# Antibody variants against a bacterial oxidoreductase subunit

A phenylalanine on a short helix was the most distinctive residue of this site on the delta subunit of bacterial 2-oxoglutarate ferredoxin oxidoreductase. Around it lay aliphatic side chains and loops bearing cysteines, a histidine and basic residues. Every structure and every effect on binding described here was computed, not measured.

Target sequence: MEPKVIIDEERCKSCGLCVSVCPKHVLRISDRINLKGYHPVELFDNEGCISCGFCYIICPDRAIVEVRRPEKAQV

Starting antibody Fv: VH: QVQLVQSGAEVKKPGASVKVSCKAFGYTFTDDDMHWVRQAPGQGLEWVGWIDPYNGNTNYAQKFQGRVTMTRDTSISTAYMELSRLRSDDTAVYYCARTEQVGEYNLAMVYWGQGTMVTVSS VL: DIQMTQSPSSVSASVGDRVTIACRASQSVSDYLNWYQQRPGKAPQLLIYAADDLHSGVPSRFSGSGSGTDFTLTINSLQPEDFATYYCQQDGPTSWTFGGGTKLEIK

Modelled complex:
Amino acid sequence: MEPKVIIDEERCKSCGLCVSVCPKHVLRISDRINLKGYHPVELFDNEGCISCGFCYIICPDRAIVEVRRPEKAQV
Amino acid sequence: QVQLVQSGAEVKKPGASVKVSCKAFGYTFTDDDMHWVRQAPGQGLEWVGWIDPYNGNTNYAQKFQGRVTMTRDTSISTAYMELSRLRSDDTAVYYCARTEQVGEYNLAMVYWGQGTMVTVSS
Amino acid sequence: DIQMTQSPSSVSASVGDRVTIACRASQSVSDYLNWYQQRPGKAPQLLIYAADDLHSGVPSRFSGSGSGTDFTLTINSLQPEDFATYYCQQDGPTSWTFGGGTKLEIK
């Protein structure tokens, strides 16, 4: 239920790098406009996200604040 | 069921280019990234790069920037790797490998092609 | 690019032995670390993903451990079919990097 990718939309400058690197294609540039006039990225398919962190690593503006996943089950 | 079939062996002279193909069967071609990995005779595995067939985006290892181009044709589920300005140390087996989600949160190269031997000699 | 260092580069061991192979990343990769087995003349095959999870069909004598920068692959009762070269590999948004490999010779 909680988002696997935490986005600070006000830091996003619409560069699209995170969208292009996402292996599951769960990110898109939104129709919203932030205070600086950019269209921030959004996670539109949380269930499809695999929490790989590629978006976090690639973002030049630190708009991807955190990537989370549930803890792995122990055997 | 998932299968990757590569084009046949190539012999090239230094300075030429080679284009290796990798045709995908048994899955939706655009769902997963395709990697290219090479292995010189008697040597280890060396990652060349990947292409995302969904959007055509690529990433190449630093060593190959400027010499490698990866493309795909989604209508025939085929990925391509072209390496230019060949030199003798490009002699290797070139593999395509498809990533797959493994477990809930990880990716790995699960399916590999049979490999394409590219020999560069004068 | 992240550098992956494997040790040893080769090891000789007998059937039934326990063998441990090490892999070290130049910077933390969390648990984004896979292990592959490559038998002579064949394409590599996934063995372990997420540092310690066995891929489907992999015998339980294989195990992985570690996180961050230091990882190990262990084979607890070496079998003749385990004669192969083993590679660690990390993944990331801009590059995927293999270790240099560890050749396991059975004798």

HC and LC mark the binder's heavy and light chains, each numbered sequentially. At the start, HC Asp52 and Tyr54 met target His25, while HC Gln101, Tyr105 and Leu107 gathered around target Ile50. LC Asp31 paired with target Arg69, LC Tyr32 hydrogen-bonded to the target backbone at Ser51 and Cys52, and LC Pro93 rested against target Val21, Phe54 and Ile57. The parent always means the best design so far.

## 1. HC Y54L

HC Y54L was a probable wash for predicted binding. In CDR-H2, leucine lay against target His25 as tyrosine had, suggesting that this contact did not require a ring. HC Leu107 lost touch with target Phe54, and the parent stayed unchanged.

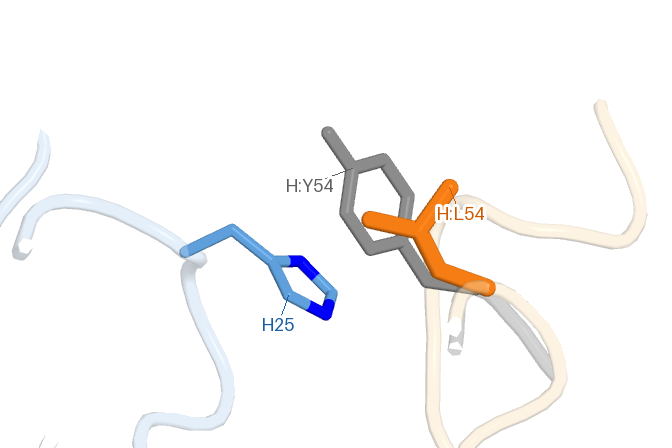
HC Y54L beside target His25, with the old side chain gray, the new one orange and the target blue. Here and below, any dashes link polar atoms that lie close in one sampled model; only those that persist from model to model count as bonds in the text.

## 2. HC D52L

Computed against the parent, HC D52L was negative for binding. This CDR-H2 aspartate had hydrogen-bonded to target His25, which a leucine side chain cannot do. That loss may have been the cause, but the variant could not be placed reliably on the target and was dropped.

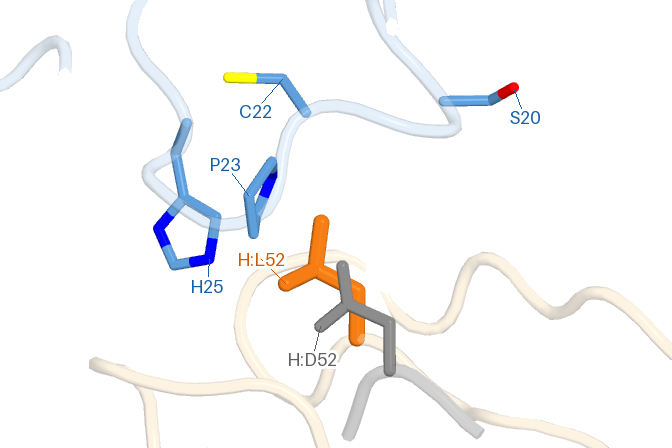
HC D52L with target Ser20, Cys22, Pro23 and His25.

## 3. HC E104F

The HC E104F variant was predicted to bind about as well as the parent. The CDR-H3 glutamate had only grazed target Ile50, whereas phenylalanine lay along target Lys72, and LC Pro93 also reached target Ile58. These contacts brought no evident benefit, so glutamate stayed.

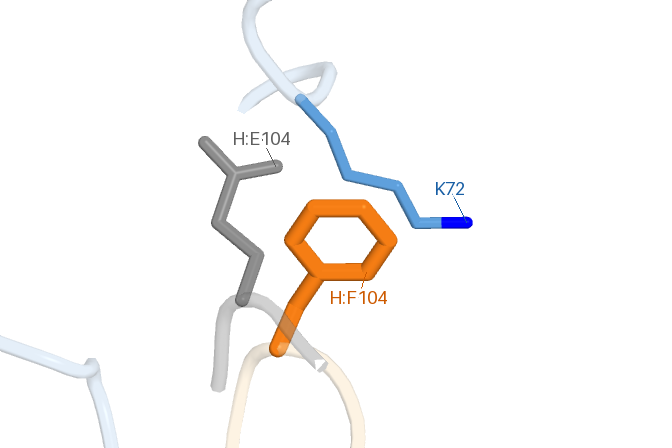
HC E104F with target Lys72.

## 4. HC Y54K + E104P

Given HC Y54K + E104P, the binder was expected to bind worse. HC Tyr54 had leaned on target His25 and HC Glu104 had skimmed target Ile50, but the variant had no dependable pose to compare. Either a new charge in CDR-H2 or a constrained CDR-H3 backbone could have been responsible, and neither mutation was kept.

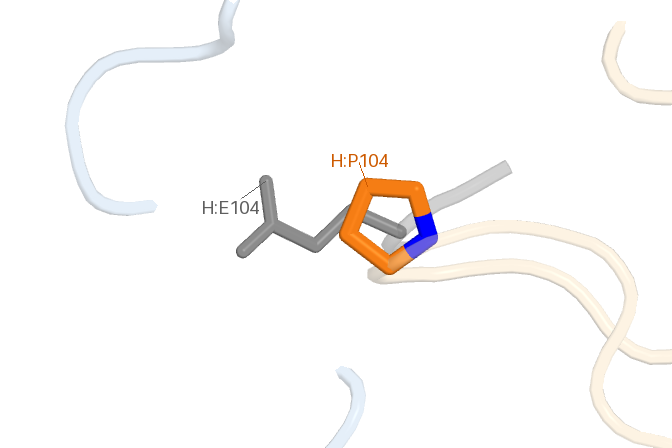
HC E104P, with no target residue near enough to be drawn.

## 5. HC Y105K

Predicted binding strength for HC Y105K seemed level with the parent's. The CDR-H3 tyrosine had spanned target Ile50, Ser51, Arg69 and Pro70, of which lysine retained Ser51 and Arg69. LC Asp31 lost its salt bridge to target Arg69, while LC Tyr32 and Pro93 picked up target Ile57 and Ile58, respectively. Gains and losses may have cancelled, and the parent stood.

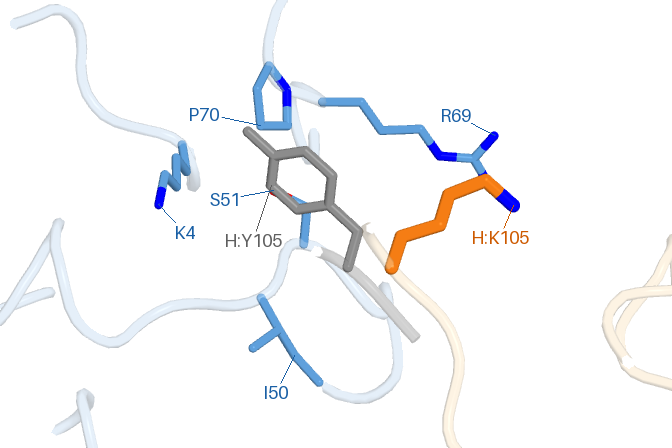
HC Y105K with target Lys4, Ile50, Ser51, Arg69 and Pro70.

## 6. LC D53Y

LC D53Y was a probable impairment to modelled binding and was set aside. The CDR-L2 aspartate had made no persistent contact with the target, and the variant's placement was uncertain, so the contacts did not explain the result.

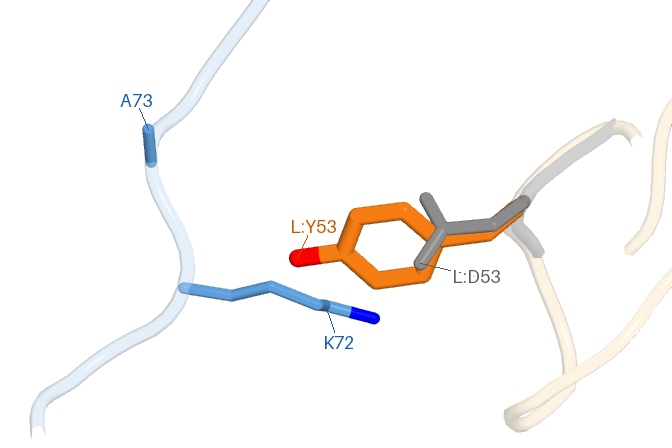
LC D53Y laid onto the parent's pose, with target Lys72 and Ala73.

## 7. HC D33W + D52N

Computed against the parent, HC D33W + D52N was strongly positive for binding, and it became the new parent. In CDR-H1, an aspartate with no lasting target contact gave way to a tryptophan covering target Val21, Pro23 and Phe54, a nonpolar patch suited to a broad indole ring. HC Asn52 lost the aspartate's hydrogen bond to target His25 and only brushed that residue and Cys22.

Elsewhere, LC Tyr32 gained target Phe54 and Ile57, LC Pro93 gained target Ile58, and LC Asp31 let go of target Arg69. Burial of the patch looked the likeliest explanation, although this variant alone could not separate the mutations.

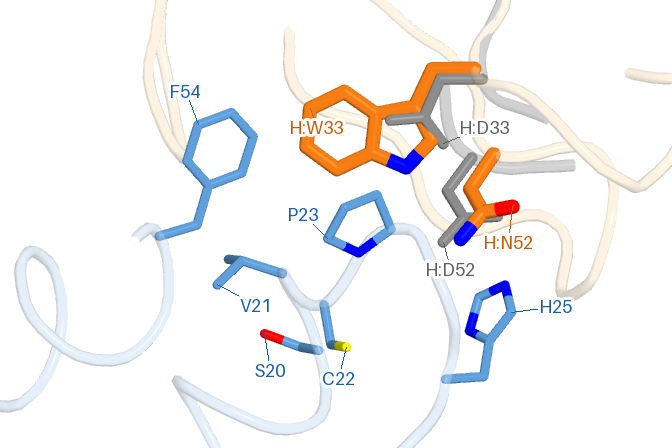
HC D33W + D52N with target Ser20, Val21, Cys22, Pro23, His25 and Phe54.

## 8. LC G92R

The LC G92R variant was predicted to bind worse than the parent. The CDR-L3 glycine had made only glancing contact with target Phe54. Arginine reached target Ile57, but neighbouring LC Pro93 lost target Ile58, hinting that a side chain here disturbed the loop's fit. Glycine was retained.

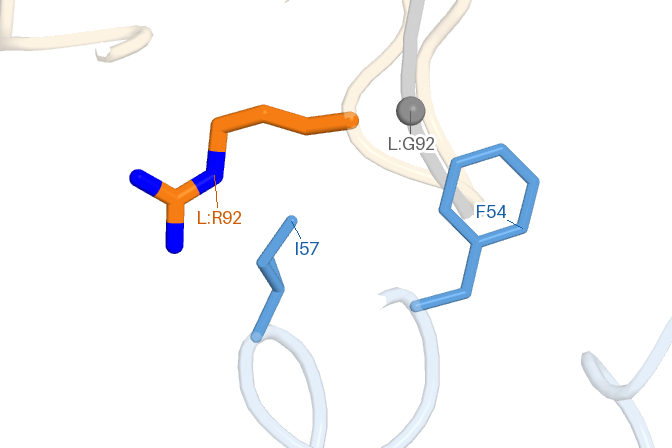
LC G92R with target Phe54 and Ile57.

## 9. HC N55R

With HC N55R, the binder was expected to bind better, and the mutation was carried forward. This CDR-H2 position traded a faint contact with target His25 for faint ones with target Val19 and Ser20. The benefit may have been indirect, since nearby HC Asn57 gained a hydrogen bond to the backbone of target Ser20.

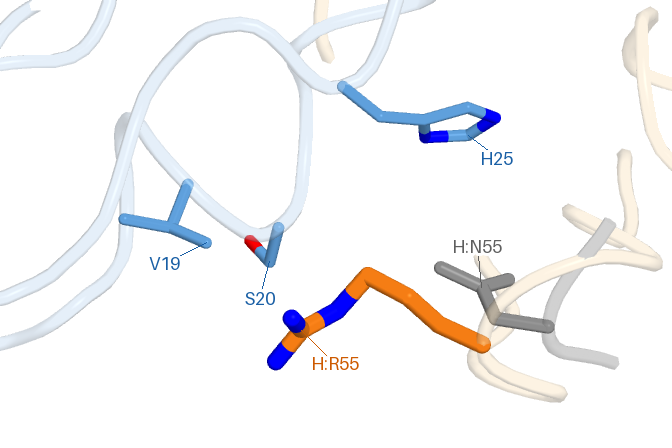
HC N55R with target Val19, Ser20 and His25.

## 10. HC N57I

Predicted binding strength for HC N57I seemed far lower than the parent's. Isoleucine removed the CDR-H2 amide that had bonded to the backbone of target Ser20, and no trustworthy pose emerged. A nonpolar, branched side chain was presumably a poor partner for that polar backbone. Asparagine stayed.

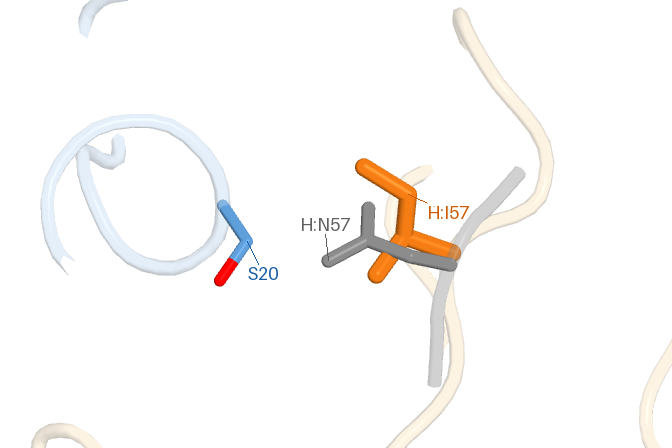
HC N57I laid onto the parent's pose, with target Ser20.

## 11. LC D91Y

LC D91Y was a probable improvement in predicted binding and joined the parent. The CDR-L3 aspartate had scarcely reached target Phe54, whereas tyrosine settled against it. An aromatic ring was plausibly a better neighbour for phenylalanine than a carboxylate, which is costly to remove from water.

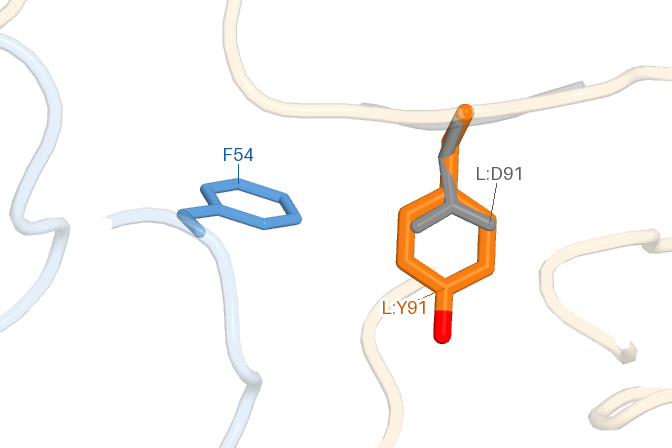
LC D91Y with target Phe54.

## 12. LC G92E

Computed against the parent, LC G92E was negative for binding and was discarded. Glutamate grazed target Phe54, as glycine had, and also Ile57. HC Tyr105 gained a hydrogen bond to the backbone of target Pro70, and LC Asp31 regained target Arg69. However, the parent's salt bridge between HC Asp32 and target Lys24 broke, and LC Tyr32 lost target Phe54 and Ile57. Since both charges had fared poorly here, the loop seemed to need glycine's small size or flexibility.

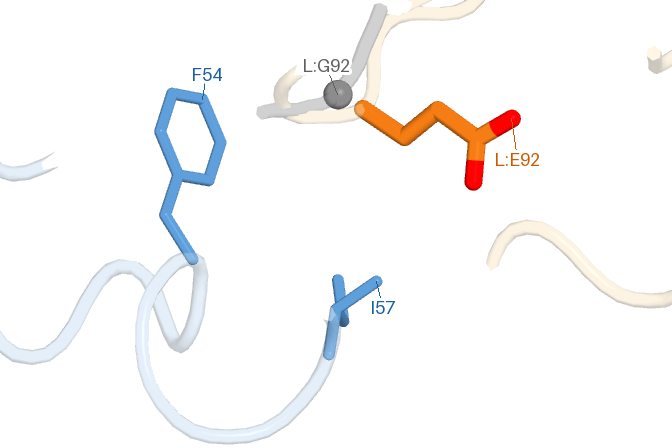
LC G92E with target Phe54 and Ile57.

## 13. HC N52D

The HC N52D variant was predicted to bind better, and it became the parent. Where asparagine had only brushed target Cys22 and His25, the restored aspartate sat against His25 and hydrogen-bonded to it. HC Arg55 closed onto the same ring. A carboxylate appeared to suit this histidine better than an amide or a leucine did, which also suggested that tryptophan had driven the gain in variant 7.

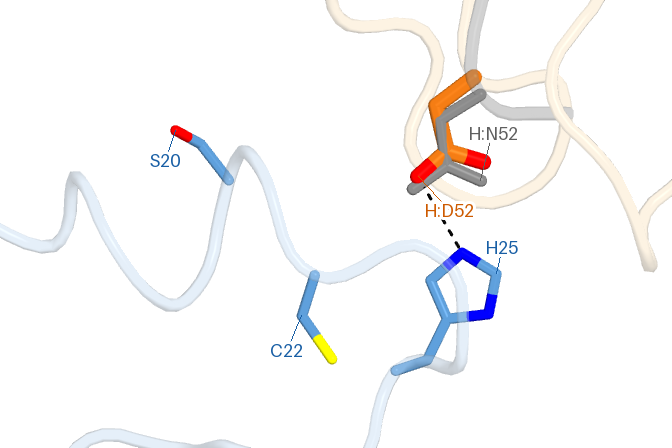
HC N52D with target Ser20, Cys22 and His25.

## 14. HC R55F

Given HC R55F, the binder was expected to bind much as before. Phenylalanine preserved arginine's contact with target His25 and added target Val19. Positive charge therefore seemed dispensable at this CDR-H2 position, where either large side chain served. Arginine remained in the parent.

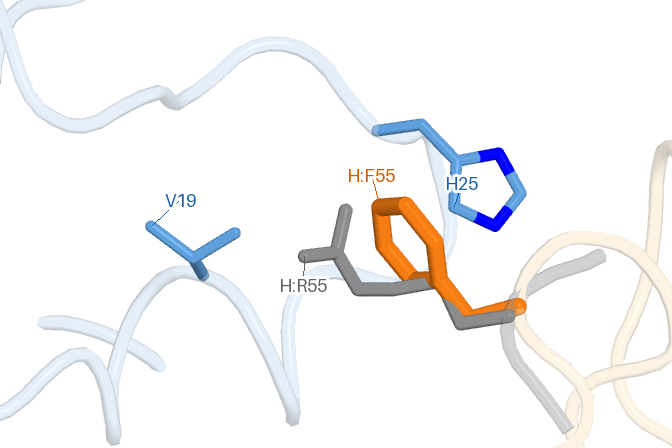
HC R55F with target Val19 and His25.

## 15. LC G92D + P93Y

Predicted binding strength for LC G92D + P93Y seemed lower than the parent's, and neither mutation was kept. In CDR-L3, aspartate skimmed target Phe54 as glycine had, and tyrosine retained proline's contacts with target Val21, Phe54, Ile57 and Ile58. HC Tyr105 gained target Ile50, but HC Asp32 lost target Lys24 and LC Tyr32 lost target Phe54 and Ile57. These losses echoed LC G92E, although removing the proline may also have mattered.

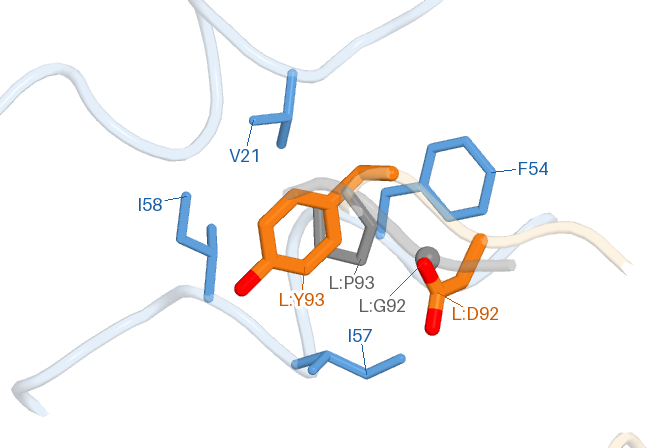
LC G92D + P93Y with target Val21, Phe54, Ile57 and Ile58.

## The best design and what the target favored

Variant 13 was the best overall, carrying HC D33W + N55R and LC D91Y relative to the start. It was predicted to bind far better than the starting design, with a confidently modelled interface.

Final sequence: VH: QVQLVQSGAEVKKPGASVKVSCKAFGYTFTDDWMHWVRQAPGQGLEWVGWIDPYRGNTNYAQKFQGRVTMTRDTSISTAYMELSRLRSDDTAVYYCARTEQVGEYNLAMVYWGQGTMVTVSS VL: DIQMTQSPSSVSASVGDRVTIACRASQSVSDYLNWYQQRPGKAPQLLIYAADDLHSGVPSRFSGSGSGTDFTLTINSLQPEDFATYYCQQYGPTSWTFGGGTKLEIK

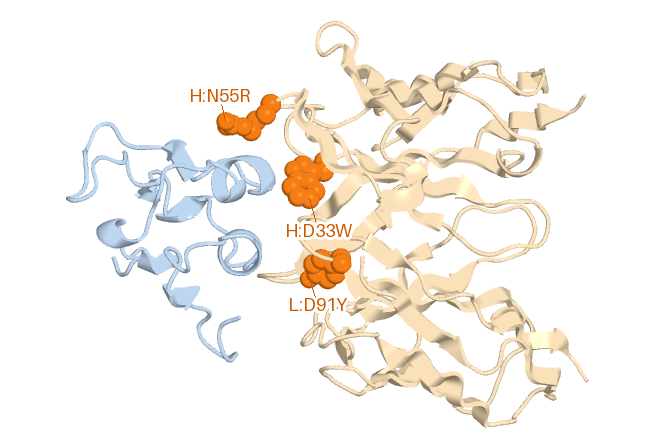
The whole final complex, with the target pale blue, the binder pale orange and the side chains that differ from the start as orange spheres.

The predictions favored aromatic and nonpolar cover for target Phe54 and its hydrophobic neighbours, supplied by HC Trp33 and Leu107 together with LC Tyr32, Tyr91, Pro93 and Trp96. Around that core, they favored specific polar partners: aspartate at HC 52 for target His25 and asparagine at HC 57 for the backbone of target Ser20. The final model also paired HC Asp32 with target Lys24, HC Gln101 with target Ile50 and LC Tyr32 with the backbone of target Cys52, though these binder residues were never mutated.

A large side chain, arginine or phenylalanine, suited HC 55, while HC 54, 104 and 105 each tolerated a single mutation without gain. The predictions argued against aliphatic replacements at HC 52 or 57, tyrosine at LC 53, the pair HC Y54K + E104P, and aspartate facing target Phe54 at LC 91. At LC 92, they favored keeping glycine over a side chain of either charge.